Designing a minibinder against RpfG

The chemical problem at this site is how to cover a largely greasy, helical surface while accommodating the charged side chains around it. Leucines, valines and isoleucines offer packing, whereas lysines, arginines and acidic residues need water or a polar partner. The target is the cyclic di-GMP phosphodiesterase response regulator RpfG from Clostridia, possibly just one domain of it.

Target sequence: MKGEEIPISAQVVSIVDVYDALTSERCYKKAFDHDTAIQMILDGQCGQFNPLLLKCLKELSLQLSKMSGKEMDDNKYSHEIQRLSNEILRDKSLPNQIYSQSLVKVMQEKIDFFKSNSGMNSIDYNAVSGQLTILNGKQQILCQRDDPKFNLFKEFGVIEEDVQYIRDLLHQTSVQNKEISVQIKATVENDSQMYKLKLHTLWSPMKKDVYIGIIGYFDTVKQKK

The starting binder has 63 residues and meets the target mainly through its second and third helices.

Starting sequence: SRFEERLEYLKEEFKERGLEDEFDELYDLMMSIIEEDDDFEIDDEDLESMADLMRFLYYVFFN

Here is the predicted structure of the unmutated complex.
Amino acid sequence: MKGEEIPISAQVVSIVDVYDALTSERCYKKAFDHDTAIQMILDGQCGQFNPLLLKCLKELSLQLSKMSGKEMDDNKYSHEIQRLSNEILRDKSLPNQIYSQSLVKVMQEKIDFFKSNSGMNSIDYNAVSGQLTILNGKQQILCQRDDPKFNLFKEFGVIEEDVQYIRDLLHQTSVQNKEISVQIKATVENDSQMYKLKLHTLWSPMKKDVYIGIIGYFDTVKQKK
Amino acid sequence: SRFEERLEYLKEEFKERGLEDEFDELYDLMMSIIEEDDDFEIDDEDLESMADLMRFLYYVFFN
């Protein structure tokens, strides 16, 4: 399997989503019927899919059409298709593999835009992999390492009491209360100052109450003369 | 396996409609397409996803 390096599971989800979009009525757009929507996907009008997956889509659709003997009613099946799409997404239990790689790439580009244009130091922690990345306002790496316990800031001269305080605050976060804000003394690029640190815990959209990471930023506390 | 579990669930839906033999035909068709493709190395997760594709198409045609 060699399509565009996108997993078949993500491509199946994408086919279901594209089909739903094509067959659903929209406020200024008429829905396509079933046969037209399937043909548009097979013709590549809705993106590139793995040729094996497209062959299965085509041949299974043809056989099921013969077996059903049933006239298609796109309006009747639209909400059932949405329900099935959501069920497939939830059943995979693989947060980054559920979305098509093209959608993930667009989201990453938006994030990179804001990181690059904020001028603030950013924190990105993946709790699934344990990977920590901290960038300065110029997108240069300040820290990149495995950190399974999110032991933030030991490289930045933050005292152990403040590290533990931050961890305690993060333990108190939930899907309903995701943010913390603290001020800490840290040494960043040989500059020892007070920093305002804002962290936001991330939780799985697919599994209830599953912690998956942290994003955040920090910047110097404004000083007056 | 999760692949086998998904197929058993779908087979029961076909059986309720009196279409158990037709399910076997679809399964054989899907597996023949997968096995004849020399360019693929398909793992268990890919098989699960192919079962999900068949379930999606069943829902499209049979409700």

Nothing here is measured in a lab: every structure and outcome is a computed prediction. Each design is compared with the baseline, the best binder up to that point. Mutations are always in the binder, and target residues are marked as such.

1. Q: Can F56->G + L57->M be regarded as beneficial for engaging the target? A: No, it is predicted to be detrimental. In the baseline's third helix, F56 rests against target V16 and Y19, and L57 against target L57 and L60. The variant cannot be placed reliably, so its contacts are unknown. Glycine removes a large hydrophobic ring and may loosen the helix, though methionine could share the blame.

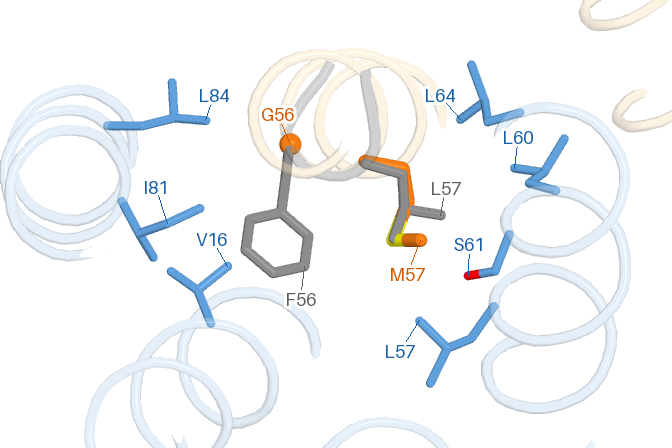
F56->G + L57->M laid onto the earlier pose near target V16, L57 and L60, with old side chains gray, new ones orange and target residues blue. Each close-up shows one of several predicted models, with close polar atoms joined by dashes; the text counts only contacts that most of the models share.

2. Q: Would D52->Y + F61->Y hurt how this binder sticks to the target? A: No, little effect is predicted, so the baseline stays. In the third helix, position 52 trades a salt bridge with target K92 for packing against target V12 and V16. Y61 keeps most of phenylalanine's contacts and hydrogen-bonds to target H34, but leaves target M72. Gains and losses may cancel.

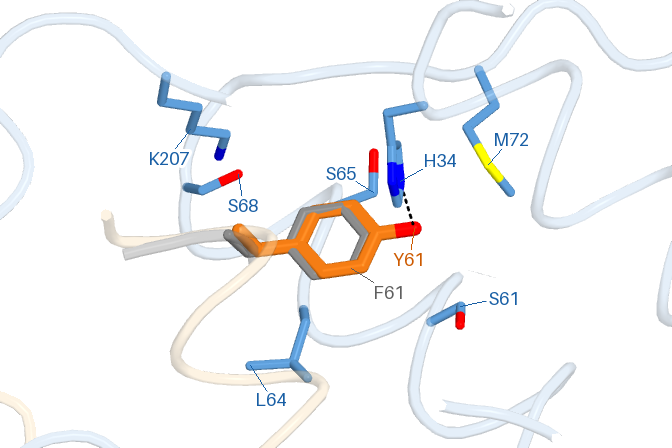
F61->Y near target H34, S61, L64 and S65, with the old binder laid onto the new pose.

3. Q: How does binding shift, if at all, with S49->L + M50->N? A: Predicted binding shifts sharply downward. Early in the third helix, S49 touches target I8 and S9 and hydrogen-bonds to target K92, while M50 lies against target L52, L53 and C56. No dependable pose emerges for the variant. Leucine may crowd serine's spot, and polar asparagine probably suits methionine's greasy surroundings poorly.

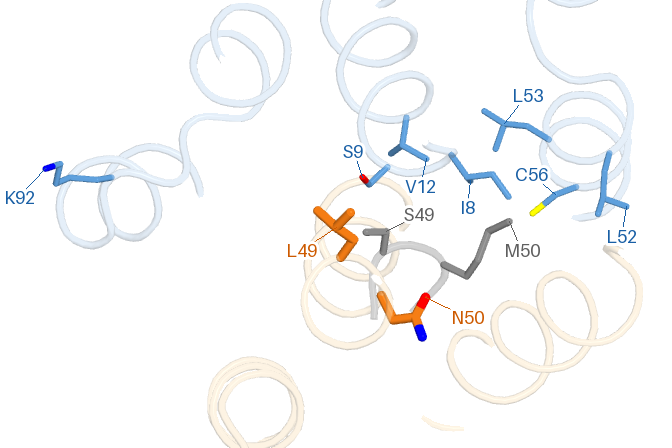
S49->L + M50->N near target I8, S9, L52, L53 and C56.

4. Q: Is binding stronger or weaker with E22->N + S49->G? A: Stronger, by prediction, and this becomes the baseline. In the second helix, N22 touches target M67 just as glutamate does. G49 gives up the hydrogen bond to target K92 and only grazes target S9 and V12. Meanwhile, binder D46 gains a hydrogen bond to the backbone of target I8, and binder L53 reaches target L53. Glycine may let the helix settle closer, but neither mutation is tested alone.

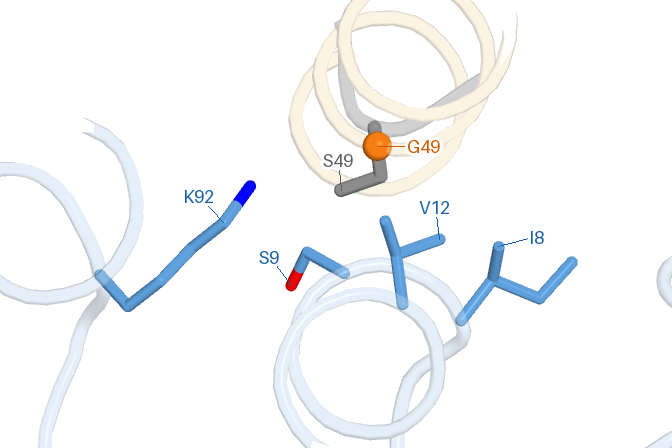
S49->G near target I8, S9, V12 and K92.

5. Q: Does I33->G + L57->I benefit engagement of the target? A: No, it is predicted to be very detrimental. I33, in the second helix, covers target K55, C56 and E59, whereas glycine merely brushes target L52. I57 keeps leucine's partners and adds target L64. However, binder M30 loses target L60, and binder M50 loses target L52 and L53. New salt bridges elsewhere apparently cannot make up for the thinner packing.

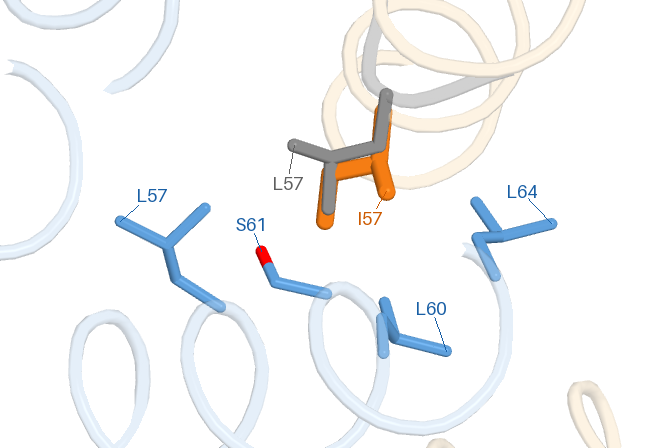
L57->I near target L57, L60, S61 and L64.

6. Q: Would D52->Y + V60->L hurt the binder's hold? A: No, the prediction is about the same, and neither mutation is kept. Y52 retains contact with target I88 but drops the salt bridge to target K92. Near the third helix's end, L60 keeps target Y19 and gains Y77, while losing target H34, I81 and a backbone hydrogen bond to target K70. This looks like an even exchange.

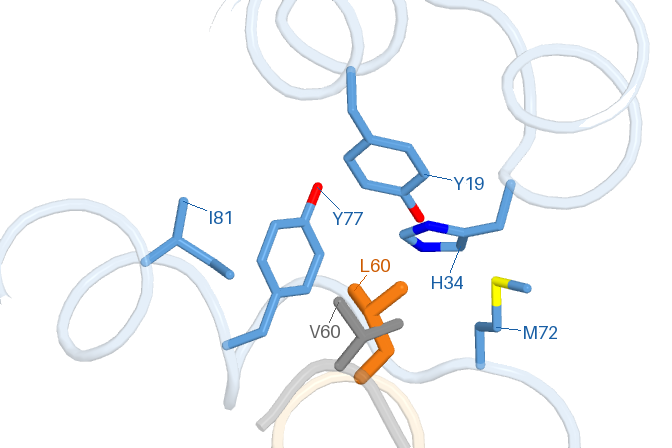
V60->L near target Y19, H34, Y77 and I81.

7. Q: Which way, if any, does binding move with D46->N + R55->L? A: It is predicted to move downward. Both positions lie in the third helix. N46 loses aspartate's hydrogen bond to the backbone of target I8 and hardly reaches that residue, and binder M50 also lets go of it. L55 gives up arginine's salt bridge with target E87 and finds no lasting partner. Either loss could matter.

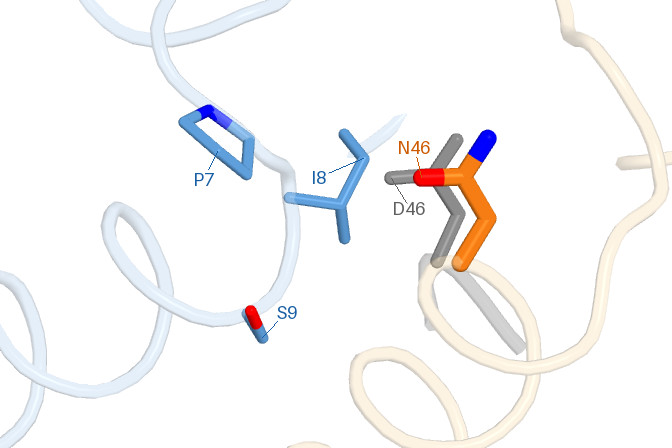
D46->N near target P7, I8 and S9.

8. Q: Stronger or weaker: which describes binding with E45->Y + E48->D + F56->L? A: Weaker, as modelled. Along the third helix, Y45 forfeits a hydrogen bond to target S9, and the shorter D48 loses a faint contact with target K92. L56 still meets target V16, I81 and L84 but no longer reaches target Y19. Leucine may underfill the ring's space, although the other mutations cloud that reading.

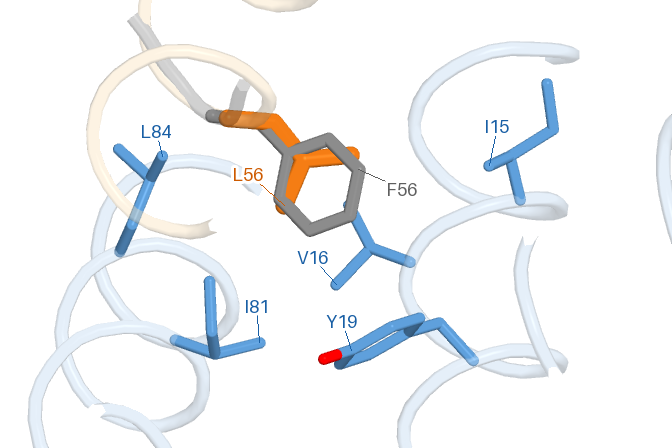
F56->L near target V16, Y19, I81 and L84.

9. Q: Can E41->D + M50->F + F62->Y be counted as beneficial? A: Yes, it is predicted to be, and all three enter the baseline. Loop position 41 has no consistent target contact either way. F50 meets the same target residues as methionine, I8, L52, L53 and C56, and its broad ring may fill that patch better. Y62, ending the third helix, keeps target L64 and S68 but leaves target M67, which binder E25 picks up. The credit cannot be divided.

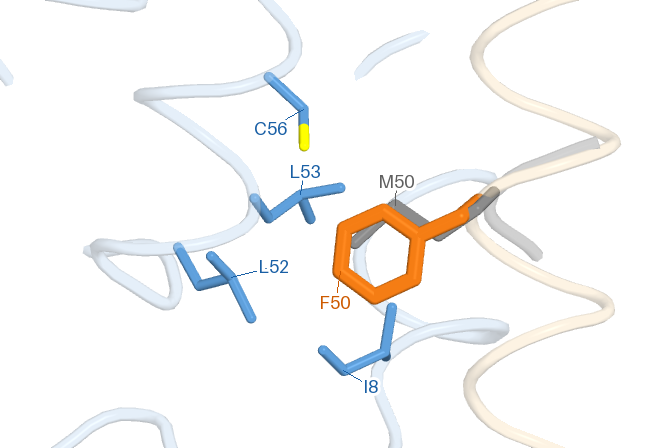
M50->F near target I8, L52, L53 and C56.

10. Q: Would F40->V + V60->I + F61->Y weaken the binder's grip? A: No real effect is predicted, and the baseline is unchanged. In the loop, the smaller V40 keeps target L52 but loses target N50 and P51. I60 adds target M72 to valine's contacts. Y61 hydrogen-bonds to target H34 and the backbone of target S61. These additions may offset the lost loop packing, or each may matter little.

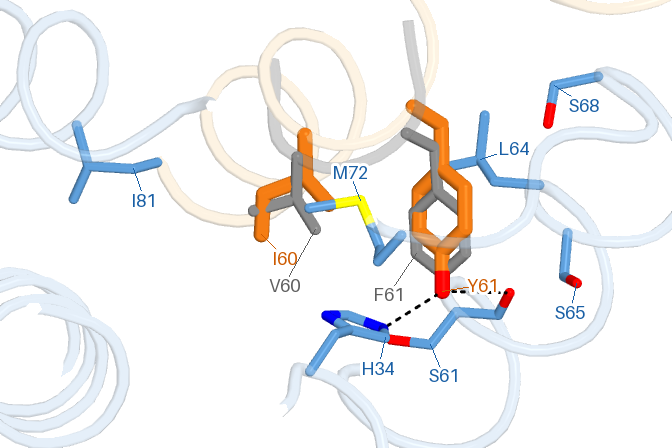
V60->I + F61->Y near target H34, S61, L64 and M72.

11. Q: How does binding shift, if at all, with D52->Y alone? A: It shifts upward in the prediction, making this the baseline. Aspartate here touches target I88 but no longer has its salt bridge. Tyrosine keeps that contact and hydrogen-bonds to target D91, while binder E48 pairs with target K92. A ring tipped with a hydroxyl plausibly suits this mixed greasy and polar edge. Its earlier neutral results involve other mutations and a baseline in which D52 still has a salt bridge to lose.

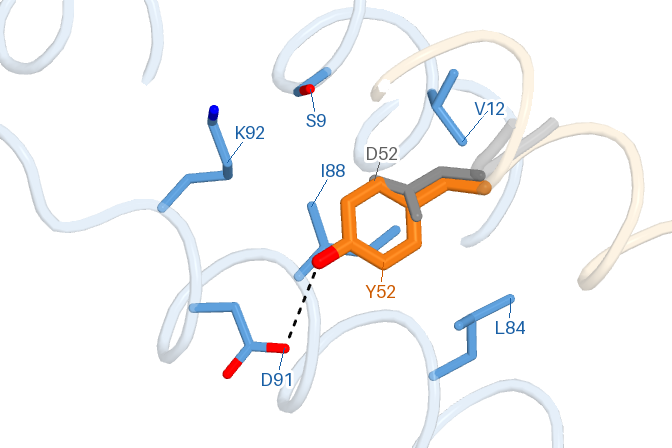
D52->Y near target L84, I88, D91 and K92.

12. Q: Is binding stronger or weaker with D37->Q + F61->Y? A: Neither; it is predicted to be about equal, so the baseline holds. Loop residue 37 touches target L52 in both forms. Y61 again hydrogen-bonds to target H34 and the backbone of target S61, but loses target S68 and M72. The hydroxyl's bonds may only repay the packing and contact with water that it gives up.

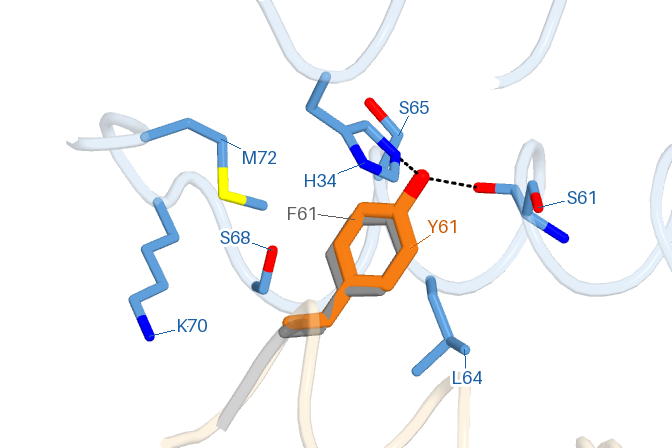
F61->Y near target H34, S61, S68 and M72.

13. Q: Is D46->Y + F56->V beneficial for engaging the target? A: No, a large loss is predicted. Y46 touches target I8, as aspartate does. F56 packs against target V16, Y19 and I81, whereas valine only skims its surroundings. The binder shifts position, and its F40 loses target P51 and L52. Every design that shrinks residue 56 fares worse, suggesting that its bulk matters, although none changes it alone.

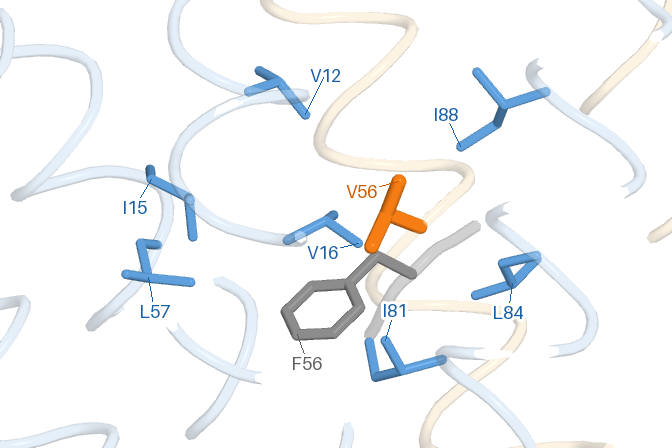
F56->V near target V12, V16, I81, L84 and I88.

14. Q: Would E48->P + R55->E hurt how the binder sticks? A: No, it is actually predicted to help, and both mutations join the baseline. P48 exchanges a salt bridge with target K92 for packing against target L94, and proline is often tolerated near a helix's start. E55 still touches target L84 but sits near the like charge of target E87. Binder R6 now pairs with target E87 instead of D91, and binder Y52 reaches target L84. These rearrangements may outweigh the repulsion, but neither mutation can claim the gain alone.

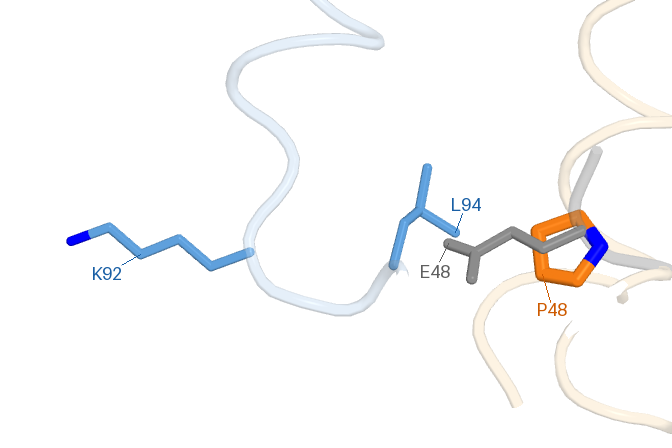
E48->P near target K92 and L94.

15. Q: What happens to binding with E55->F + Y59->H? A: Predicted binding falls steeply. F55 keeps the contact with target L84 and removes the like-charge pairing. Further along the third helix, H59 keeps tyrosine's hydrogen bond to target R83 and adds one to target E80, but loses target L84, as does binder Y52. Poorer coverage of that leucine may contribute, though the contacts do not fully explain so large a drop.

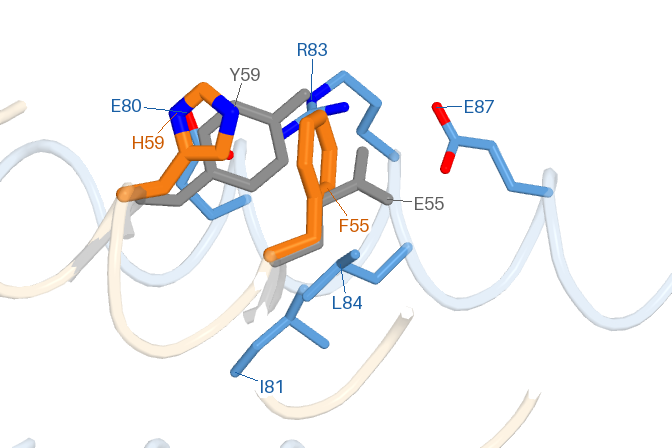
E55->F + Y59->H near target E80, R83, L84 and E87.

The best binder overall is design 14, which is predicted to bind far better than the start, with a confidently modelled interface. It carries E22->N + E41->D + E48->P + S49->G + M50->F + D52->Y + R55->E + F62->Y.

Final sequence: SRFEERLEYLKEEFKERGLEDNFDELYDLMMSIIEEDDDFDIDDEDLPGFAYLMEFLYYVFYN

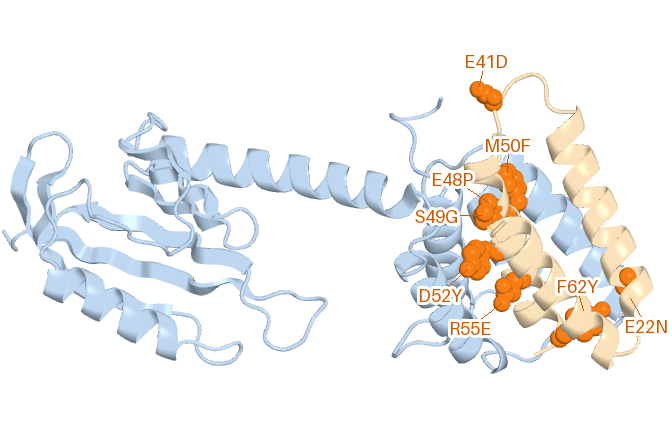
The final complex, with the target pale blue, the binder pale orange and side chains that differ from the start shown as orange spheres.

What does this target want? The predictions favor a hydrophobic face on the binder's third helix: F50 over target I8, L52, L53 and C56; F56 against target V16, Y19 and I81; binder L53 and L57 around target L57; and phenylalanine or tyrosine at 61 beside target H34 and L64. From the second helix, binder L26, L29, M30 and I33 extend the cover around target L60.

At the edge, they favor tyrosines that both pack and hydrogen-bond: Y52 with target I88 and D91, and Y59 with target L84 and R83. Glycine at 49 and proline at 48 appear in improved designs, while binder position 60 seems to tolerate valine, leucine or isoleucine.

The predictions argue against shrinking binder residues 33, 56 or 59, adding bulk at 49, or placing a small polar residue at 50, though each warning comes from combined mutations. Extra hydrogen bonds or salt bridges do not reliably raise predicted binding, especially when hydrophobic packing is lost along the way.